Scientist: What surface does the binder cover on this target, exosporium protein C from Paenibacillus?

Colleague: A largely hydrophobic face of strands, bordered by loops. Every structure and outcome here is computed, not measured.

Scientist: The target is: MSQFLDARTSQNASYGNTISIPFPANTPAPIGQVGLNVTGAGGNIRVQFSGIAELAFPETPPFDSVIAFSVVRGAEVFPVAYALYSVSVNEANPNAVQVVTIEASDYNVPLPASNELVYTLYLFCTADATRIGIESFNAVAYSD

The starting minibinder is: SKEKDYMAVVVFMYYDEKKGRPKRGVLMAAPKEKYLKEVLKEMLKEVYKYKNLLKVEVFIYLIN

In silico complex, binder last:
Amino acid sequence: MSQFLDARTSQNASYGNTISIPFPANTPAPIGQVGLNVTGAGGNIRVQFSGIAELAFPETPPFDSVIAFSVVRGAEVFPVAYALYSVSVNEANPNAVQVVTIEASDYNVPLPASNELVYTLYLFCTADATRIGIESFNAVAYSD
Amino acid sequence: SKEKDYMAVVVFMYYDEKKGRPKRGVLMAAPKEKYLKEVLKEMLKEVYKYKNLLKVEVFIYLIN
């Protein structure tokens, strides 16, 4: 039976109030960070992630444009979770919007000496966009 | 001390013969400055495994 350890949320925007942050092509940005307390883990640690972002496209993006999420554990070089989407707005309306999510997990996680697992969510897009609307990152840790 | 952290992104394009169209892929990594060159080498090695590779672009972003 899994043991719950901790759950954390990093939220930039939610209901009613939107953000409007220029997001230049080919420029990754951290958009969320959480620190999970994993004290008392009795077995293998696993973590479940959920994240959401909304991008507006003021001009028609190239047909091969992509949006990527990357989750990085602590100071690790390579992400532990990743999501890639084709940009789905083929014909520009002014500020056409695409919502993207990441639902992913990290497993066989080494127990950190500090008893804290830090995860950072990065967003990347190959086309010029604007970050708008709802934007958040959540993580939940379990010990098996 | 104050070791700089980077986000390295490799964007590549290849022709997907199964779908009959070009497609893009993205690799992302967060190397420390002293390992940046080695990490980029490893990322490009993975990219070179793709058949019908059309274009490769590298972007480096300072994150601290």

The first design carries G25N and A30L. Binder Gly25 grazes target Leu84, and Ala30 makes a backbone hydrogen bond with target Val77. Does the pair help, hurt or neither?

Colleague: It helps, by prediction, making this the best design so far. Asn25 hydrogen-bonds to target Tyr82 and rests against Leu84. Leu30 keeps the backbone bond and reaches target Val72 and Tyr122, though binder Ile63 loses its hold on Tyr122. The added hydrophobic contact may matter, but neither mutation is isolated.

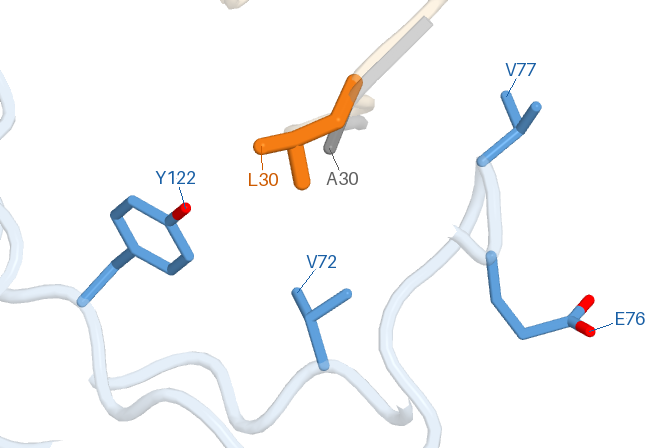
A30L near target Val72, Val77 and Tyr122, with the old side chain gray, the new one orange and target residues blue. In every panel, a dashed line is a polar contact in that particular model; only those that persist from model to model count as bonds in the text.

Scientist: Do M7D and V26E disrupt association? Met7 lies against target Pro28 and Tyr122; Val26 meets Phe124 and bonds to Tyr82 through the backbone.

Colleague: Yes, severely, in the prediction. No reliable pose emerges, probably because burying carboxylates against nonpolar surface is costly.

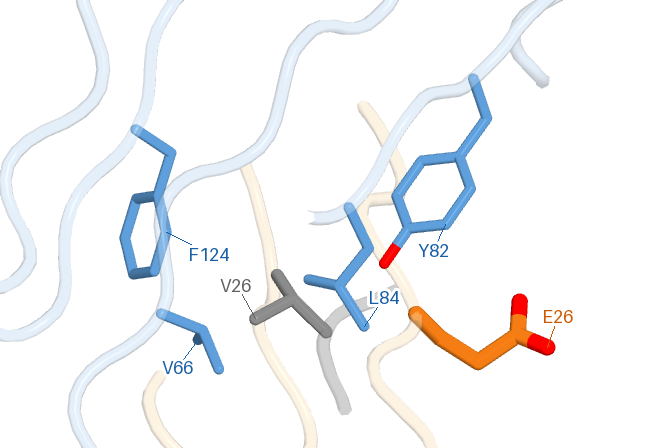
V26E, laid onto the earlier pose, near target Val66, Tyr82, Leu84 and Phe124.

Scientist: Are M7L and M28W worth making? Met7 touches target Pro28 and Tyr122, and Met28 touches Phe124.

Colleague: Probably not; predicted binding falls sharply. Leu7 keeps its partners and Trp28 adds target Pro28, Ser70, Pro79 and Tyr122, but binder Asn25 loses its hydrogen bond. The bulky indole may shift the fit.

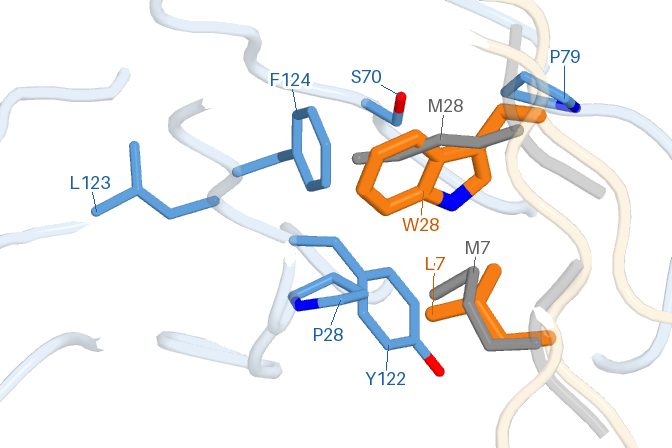
M28W and M7L among target Pro28, Ser70, Pro79, Tyr122 and Phe124.

Scientist: How do you rate V9H with Y61F? Val9 contacts target Pro28 and Phe124. Tyr61 lies along target Thr27 and Pro28 and hydrogen-bonds to Asn26's backbone.

Colleague: They are predicted to hurt badly, leaving the placement uncertain. Either a polar ring in a greasy spot or the missing hydroxyl could be responsible.

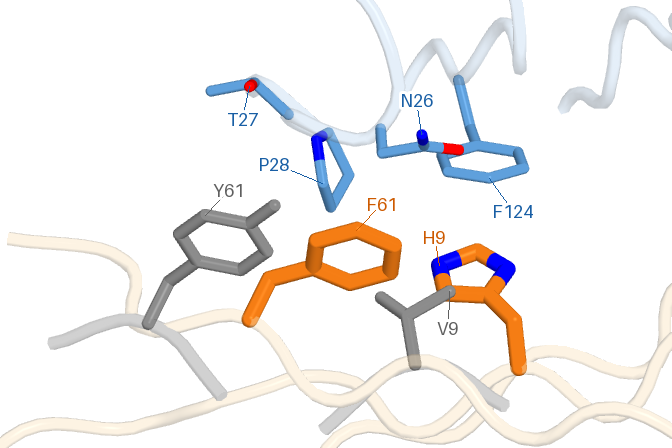
Y61F and V9H near target Asn26, Thr27, Pro28 and Phe124.

Scientist: Arg24 leans on target Asp64 and Val66, and Glu42 on Phe78. Would R24M and E42N disrupt binding?

Colleague: Yes, a large loss is predicted. Met24 keeps both neighbours, but Asn42 leaves Phe78. The bond from binder Val26 to target Tyr82 shifts to Met28, and Asn25's disappears. Losing a positive charge beside Asp64 may contribute.

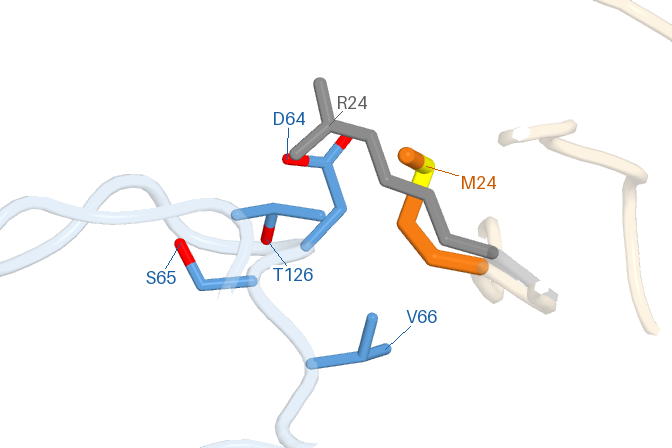
R24M beside target Asp64, Ser65 and Val66.

Scientist: What about M13F with Y61F: worth it? Met13 only brushes target Asp64, while Tyr61 holds the Asn26 loop.

Colleague: Probably not; modelled binding drops steeply, with no dependable pose. Both designs with Y61F behave this way, which casts suspicion on removing the hydroxyl without proving it.

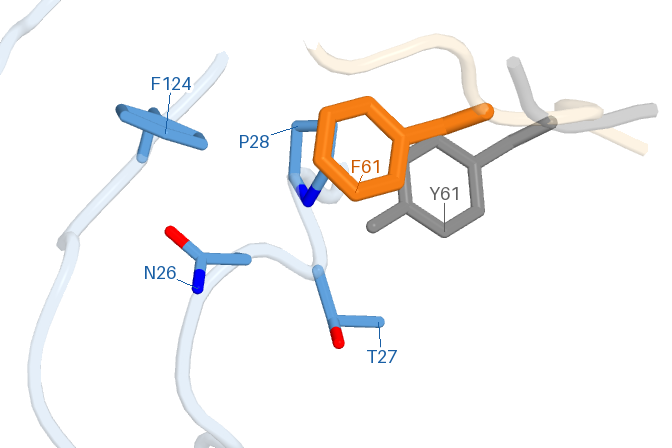
Y61F near target Asn26, Thr27 and Pro28.

Scientist: Rate V9F and N25F. Val9 sits against target Pro28 and Phe124, and Asn25 against Tyr82 and Leu84.

Colleague: They hurt predicted binding. Phe9 keeps both contacts, and Phe25 keeps Leu84 without the hydrogen bond. Binder Met13 and Leu30 gain contact with target Asp64 and Val77, respectively. The rings may simply be too bulky.

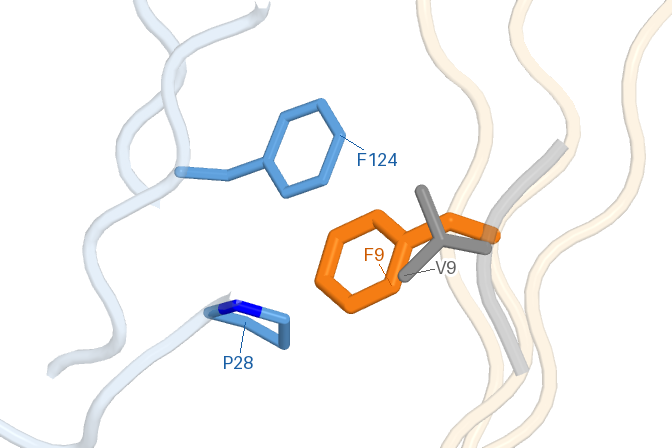
V9F against target Pro28 and Phe124.

Scientist: Do M43F and Y61K disturb association? Met43 skims target Phe78, and Tyr61 spans Asn26 to Pro28.

Colleague: Yes, it is predicted to weaken greatly. Phe43 engages Phe78, but Lys61 retains only Thr27, and binder Asn25 loses its hydrogen bond. A flexible lysine probably cannot replace a ring against proline.

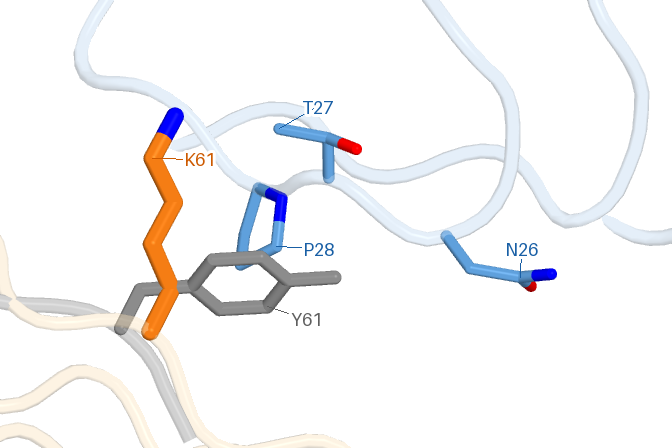
Y61K beside target Asn26, Thr27 and Pro28.

Scientist: Is D16S with N25G worthwhile? Asp16 has no lasting target contact, and Asn25 bonds to target Tyr82.

Colleague: Not for binding; little change is expected. Ser16 stays free, Gly25 gives up the bond, and binder Arg24 gains one to target Asp64's backbone. Asn25 looks dispensable, hinting that Leu30 supplied the earlier gain.

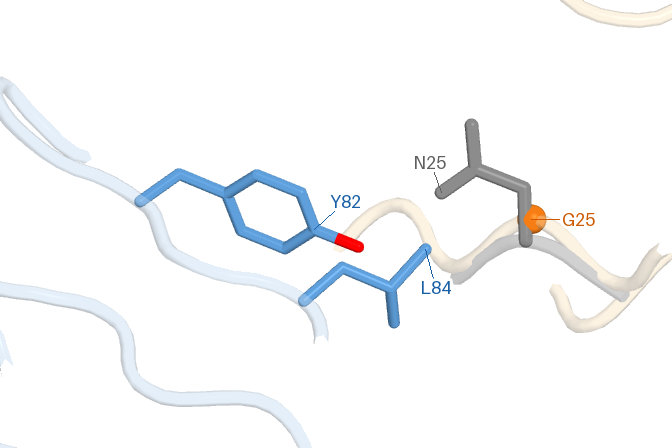
N25G near target Tyr82 and Leu84.

Scientist: How would R24K and N25Q rate? Arg24 touches target Asp64 and Val66; Asn25 touches Tyr82 and Leu84.

Colleague: About neutral, as computed. Lys24 keeps both contacts and forms a salt bridge with Asp64, while Gln25 merely grazes Leu84. Either positive side chain seems acceptable at 24.

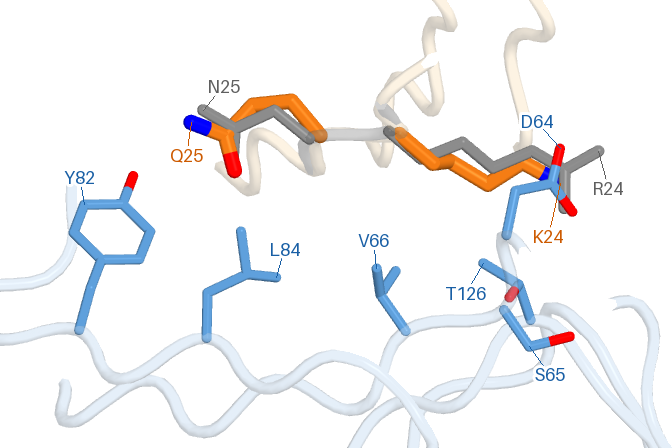
R24K and N25Q near target Asp64, Val66, Tyr82 and Leu84.

Scientist: Would N25Y and P31Q disrupt association? Asn25 bonds to target Tyr82, and Pro31 lightly touches Val77.

Colleague: Yes, heavily, in the model. Tyr25 contacts Tyr82 and Leu84, and Gln31 remains peripheral. But binder Leu30 leaves target Val72 and Tyr122, and Met43 replaces Val39 on target Phe78. A ring at 25 may tilt the binder.

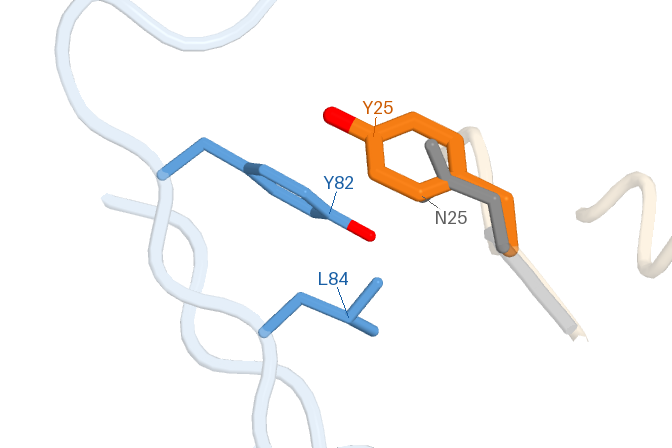
N25Y against target Tyr82 and Leu84.

Scientist: Are E42I and Y61H worth trying? Glu42 rests on target Phe78, and Tyr61 on the Asn26 loop.

Colleague: Probably, yes. A gain is predicted, and this becomes the best design so far. Ile42 offers Phe78 a nonpolar partner. His61 keeps the hydrogen bond and lies against Asn26, Thr27 and Pro28, plausibly because it is also a ring with a donor. Either could earn the credit.

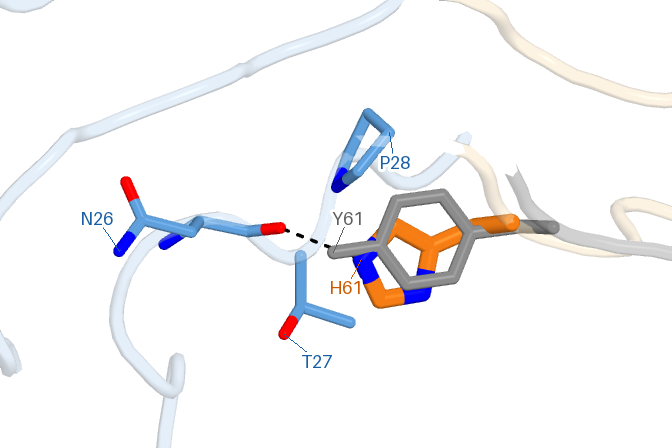
Y61H beside target Asn26, Thr27 and Pro28.

Scientist: Rate P31V with V39M. Pro31 brushes target Val77, and helix residue Val39 meets Val77 and Phe78.

Colleague: Predicted neutral, so neither is kept. Both positions retain their contacts, while binder Leu30 trades target Val72 and Tyr122 for Ala75. This edge seems to accept other nonpolar shapes.

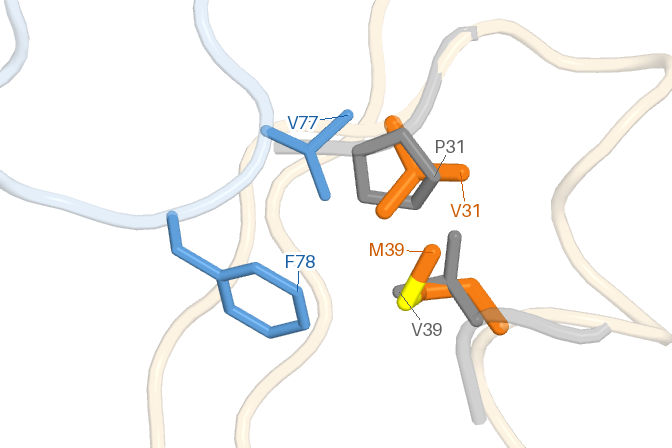
V39M and P31V near target Val77 and Phe78.

Scientist: Do M7F and I42F interfere with association? Met7 covers target Pro28 and Tyr122, and Ile42 covers Phe78.

Colleague: Yes, predicted binding is far weaker. Both rings keep those partners, but binder Val9 loses target Pro28 and Val11 loses Thr126. Extra bulk may lift the first strand.

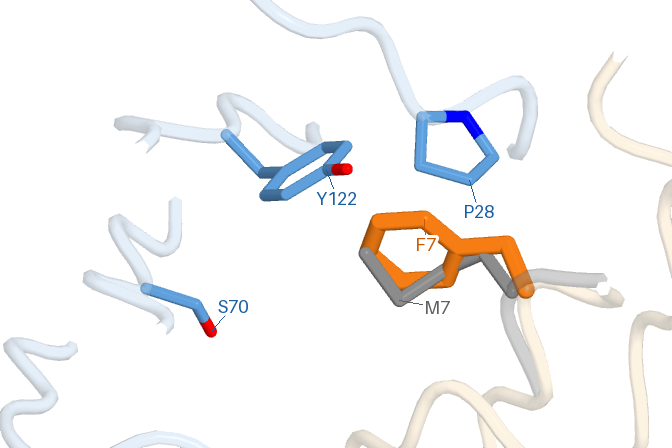
M7F near target Pro28, Ser70 and Tyr122.

Scientist: Is M7F worth pairing with V9L? Met7 and Val9 share target Pro28, and touch Tyr122 and Phe124 respectively.

Colleague: Probably not; a steep fall is predicted, and no convincing pose appears. Enlarging adjacent side chains may overcrowd Pro28.

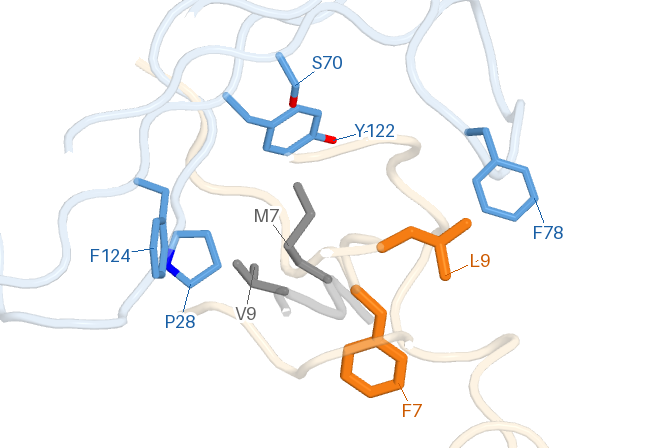
M7F and V9L, laid onto the earlier pose, near target Pro28, Tyr122 and Phe124.

Scientist: Do M13D and I63M help or hurt? Met13 now contacts target Asp64, and Ile63 just reaches Pro28 and Tyr122.

Colleague: They help in the prediction, giving a new best design so far. Met63 settles against target Pro30 and Tyr122, perhaps through its longer reach. Asp13 puts like charge near Asp64, so its contacts don't explain the gain.

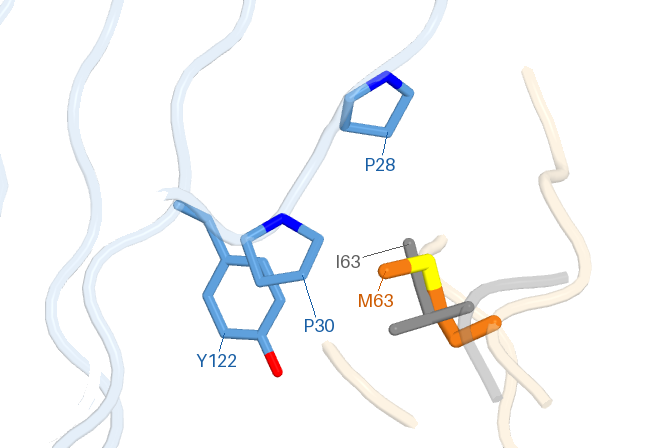
I63M near target Pro28, Pro30 and Tyr122.

Scientist: Would V26I and M63L disrupt association? Val26 nestles among target Ala68, Leu84 and Phe124 and bonds to Tyr82. Met63 touches Pro30 and Tyr122.

Colleague: Yes, modelled binding is much weaker. Leu63 loses Pro30 and only skims Tyr122. Ile26 keeps its nonpolar neighbours, but the Tyr82 backbone bond passes to binder Met28, which leaves Phe124, and Asn25's bond goes too. Shape apparently matters even among similar side chains.

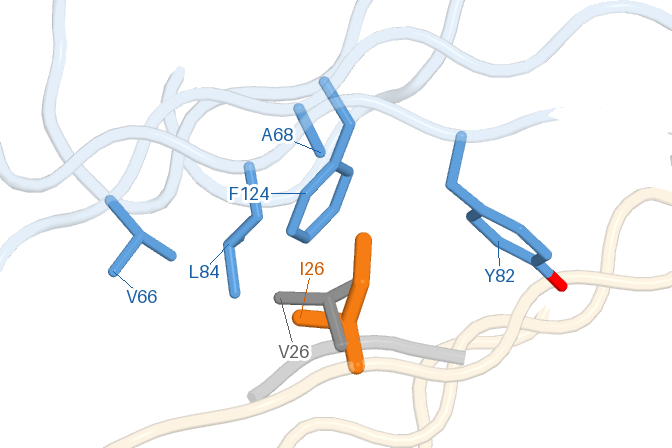
V26I among target Ala68, Tyr82, Leu84 and Phe124.

Scientist: Which design is best overall?

Colleague: The one combining M13D, G25N, A30L, E42I, Y61H and I63M. It is predicted to bind far better than the start, with a confidently modelled interface: SKEKDYMAVVVFDYYDEKKGRPKRNVLMALPKEKYLKEVLKIMLKEVYKYKNLLKVEVFIHLMN

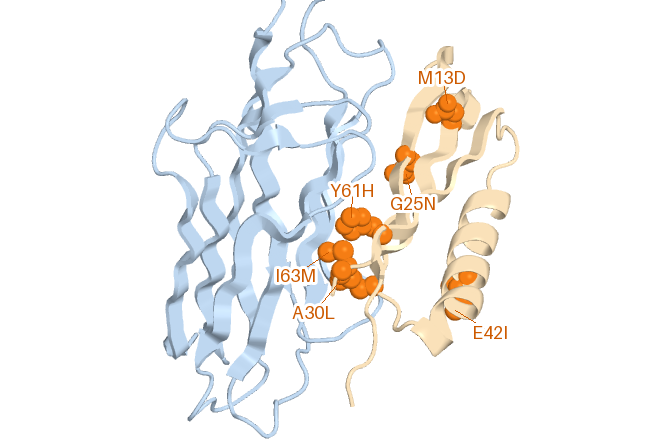
The final complex, target pale blue and binder pale orange, with changed side chains as orange spheres.

Scientist: So what does this target want?

Colleague: The predictions favor a closely fitted nonpolar centre: binder Met7, Val9, Val11, Val26 and Met28 over target Pro28, Tyr122, Phe124 and Leu84. Around it, they favor Leu30 with its backbone bond to target Val77, aliphatic side chains at 39 and 42 against Phe78, Met63 reaching Pro30, and a positive charge at 24 beside Asp64. Position 61 seems to suit a ring with a polar group, although His61 retains only its contact with target Pro28 in the final model.

They disfavor charge or extra bulk in the centre, and aromatic rings at 25. Since the mutations come in pairs, these single-position preferences remain inferences.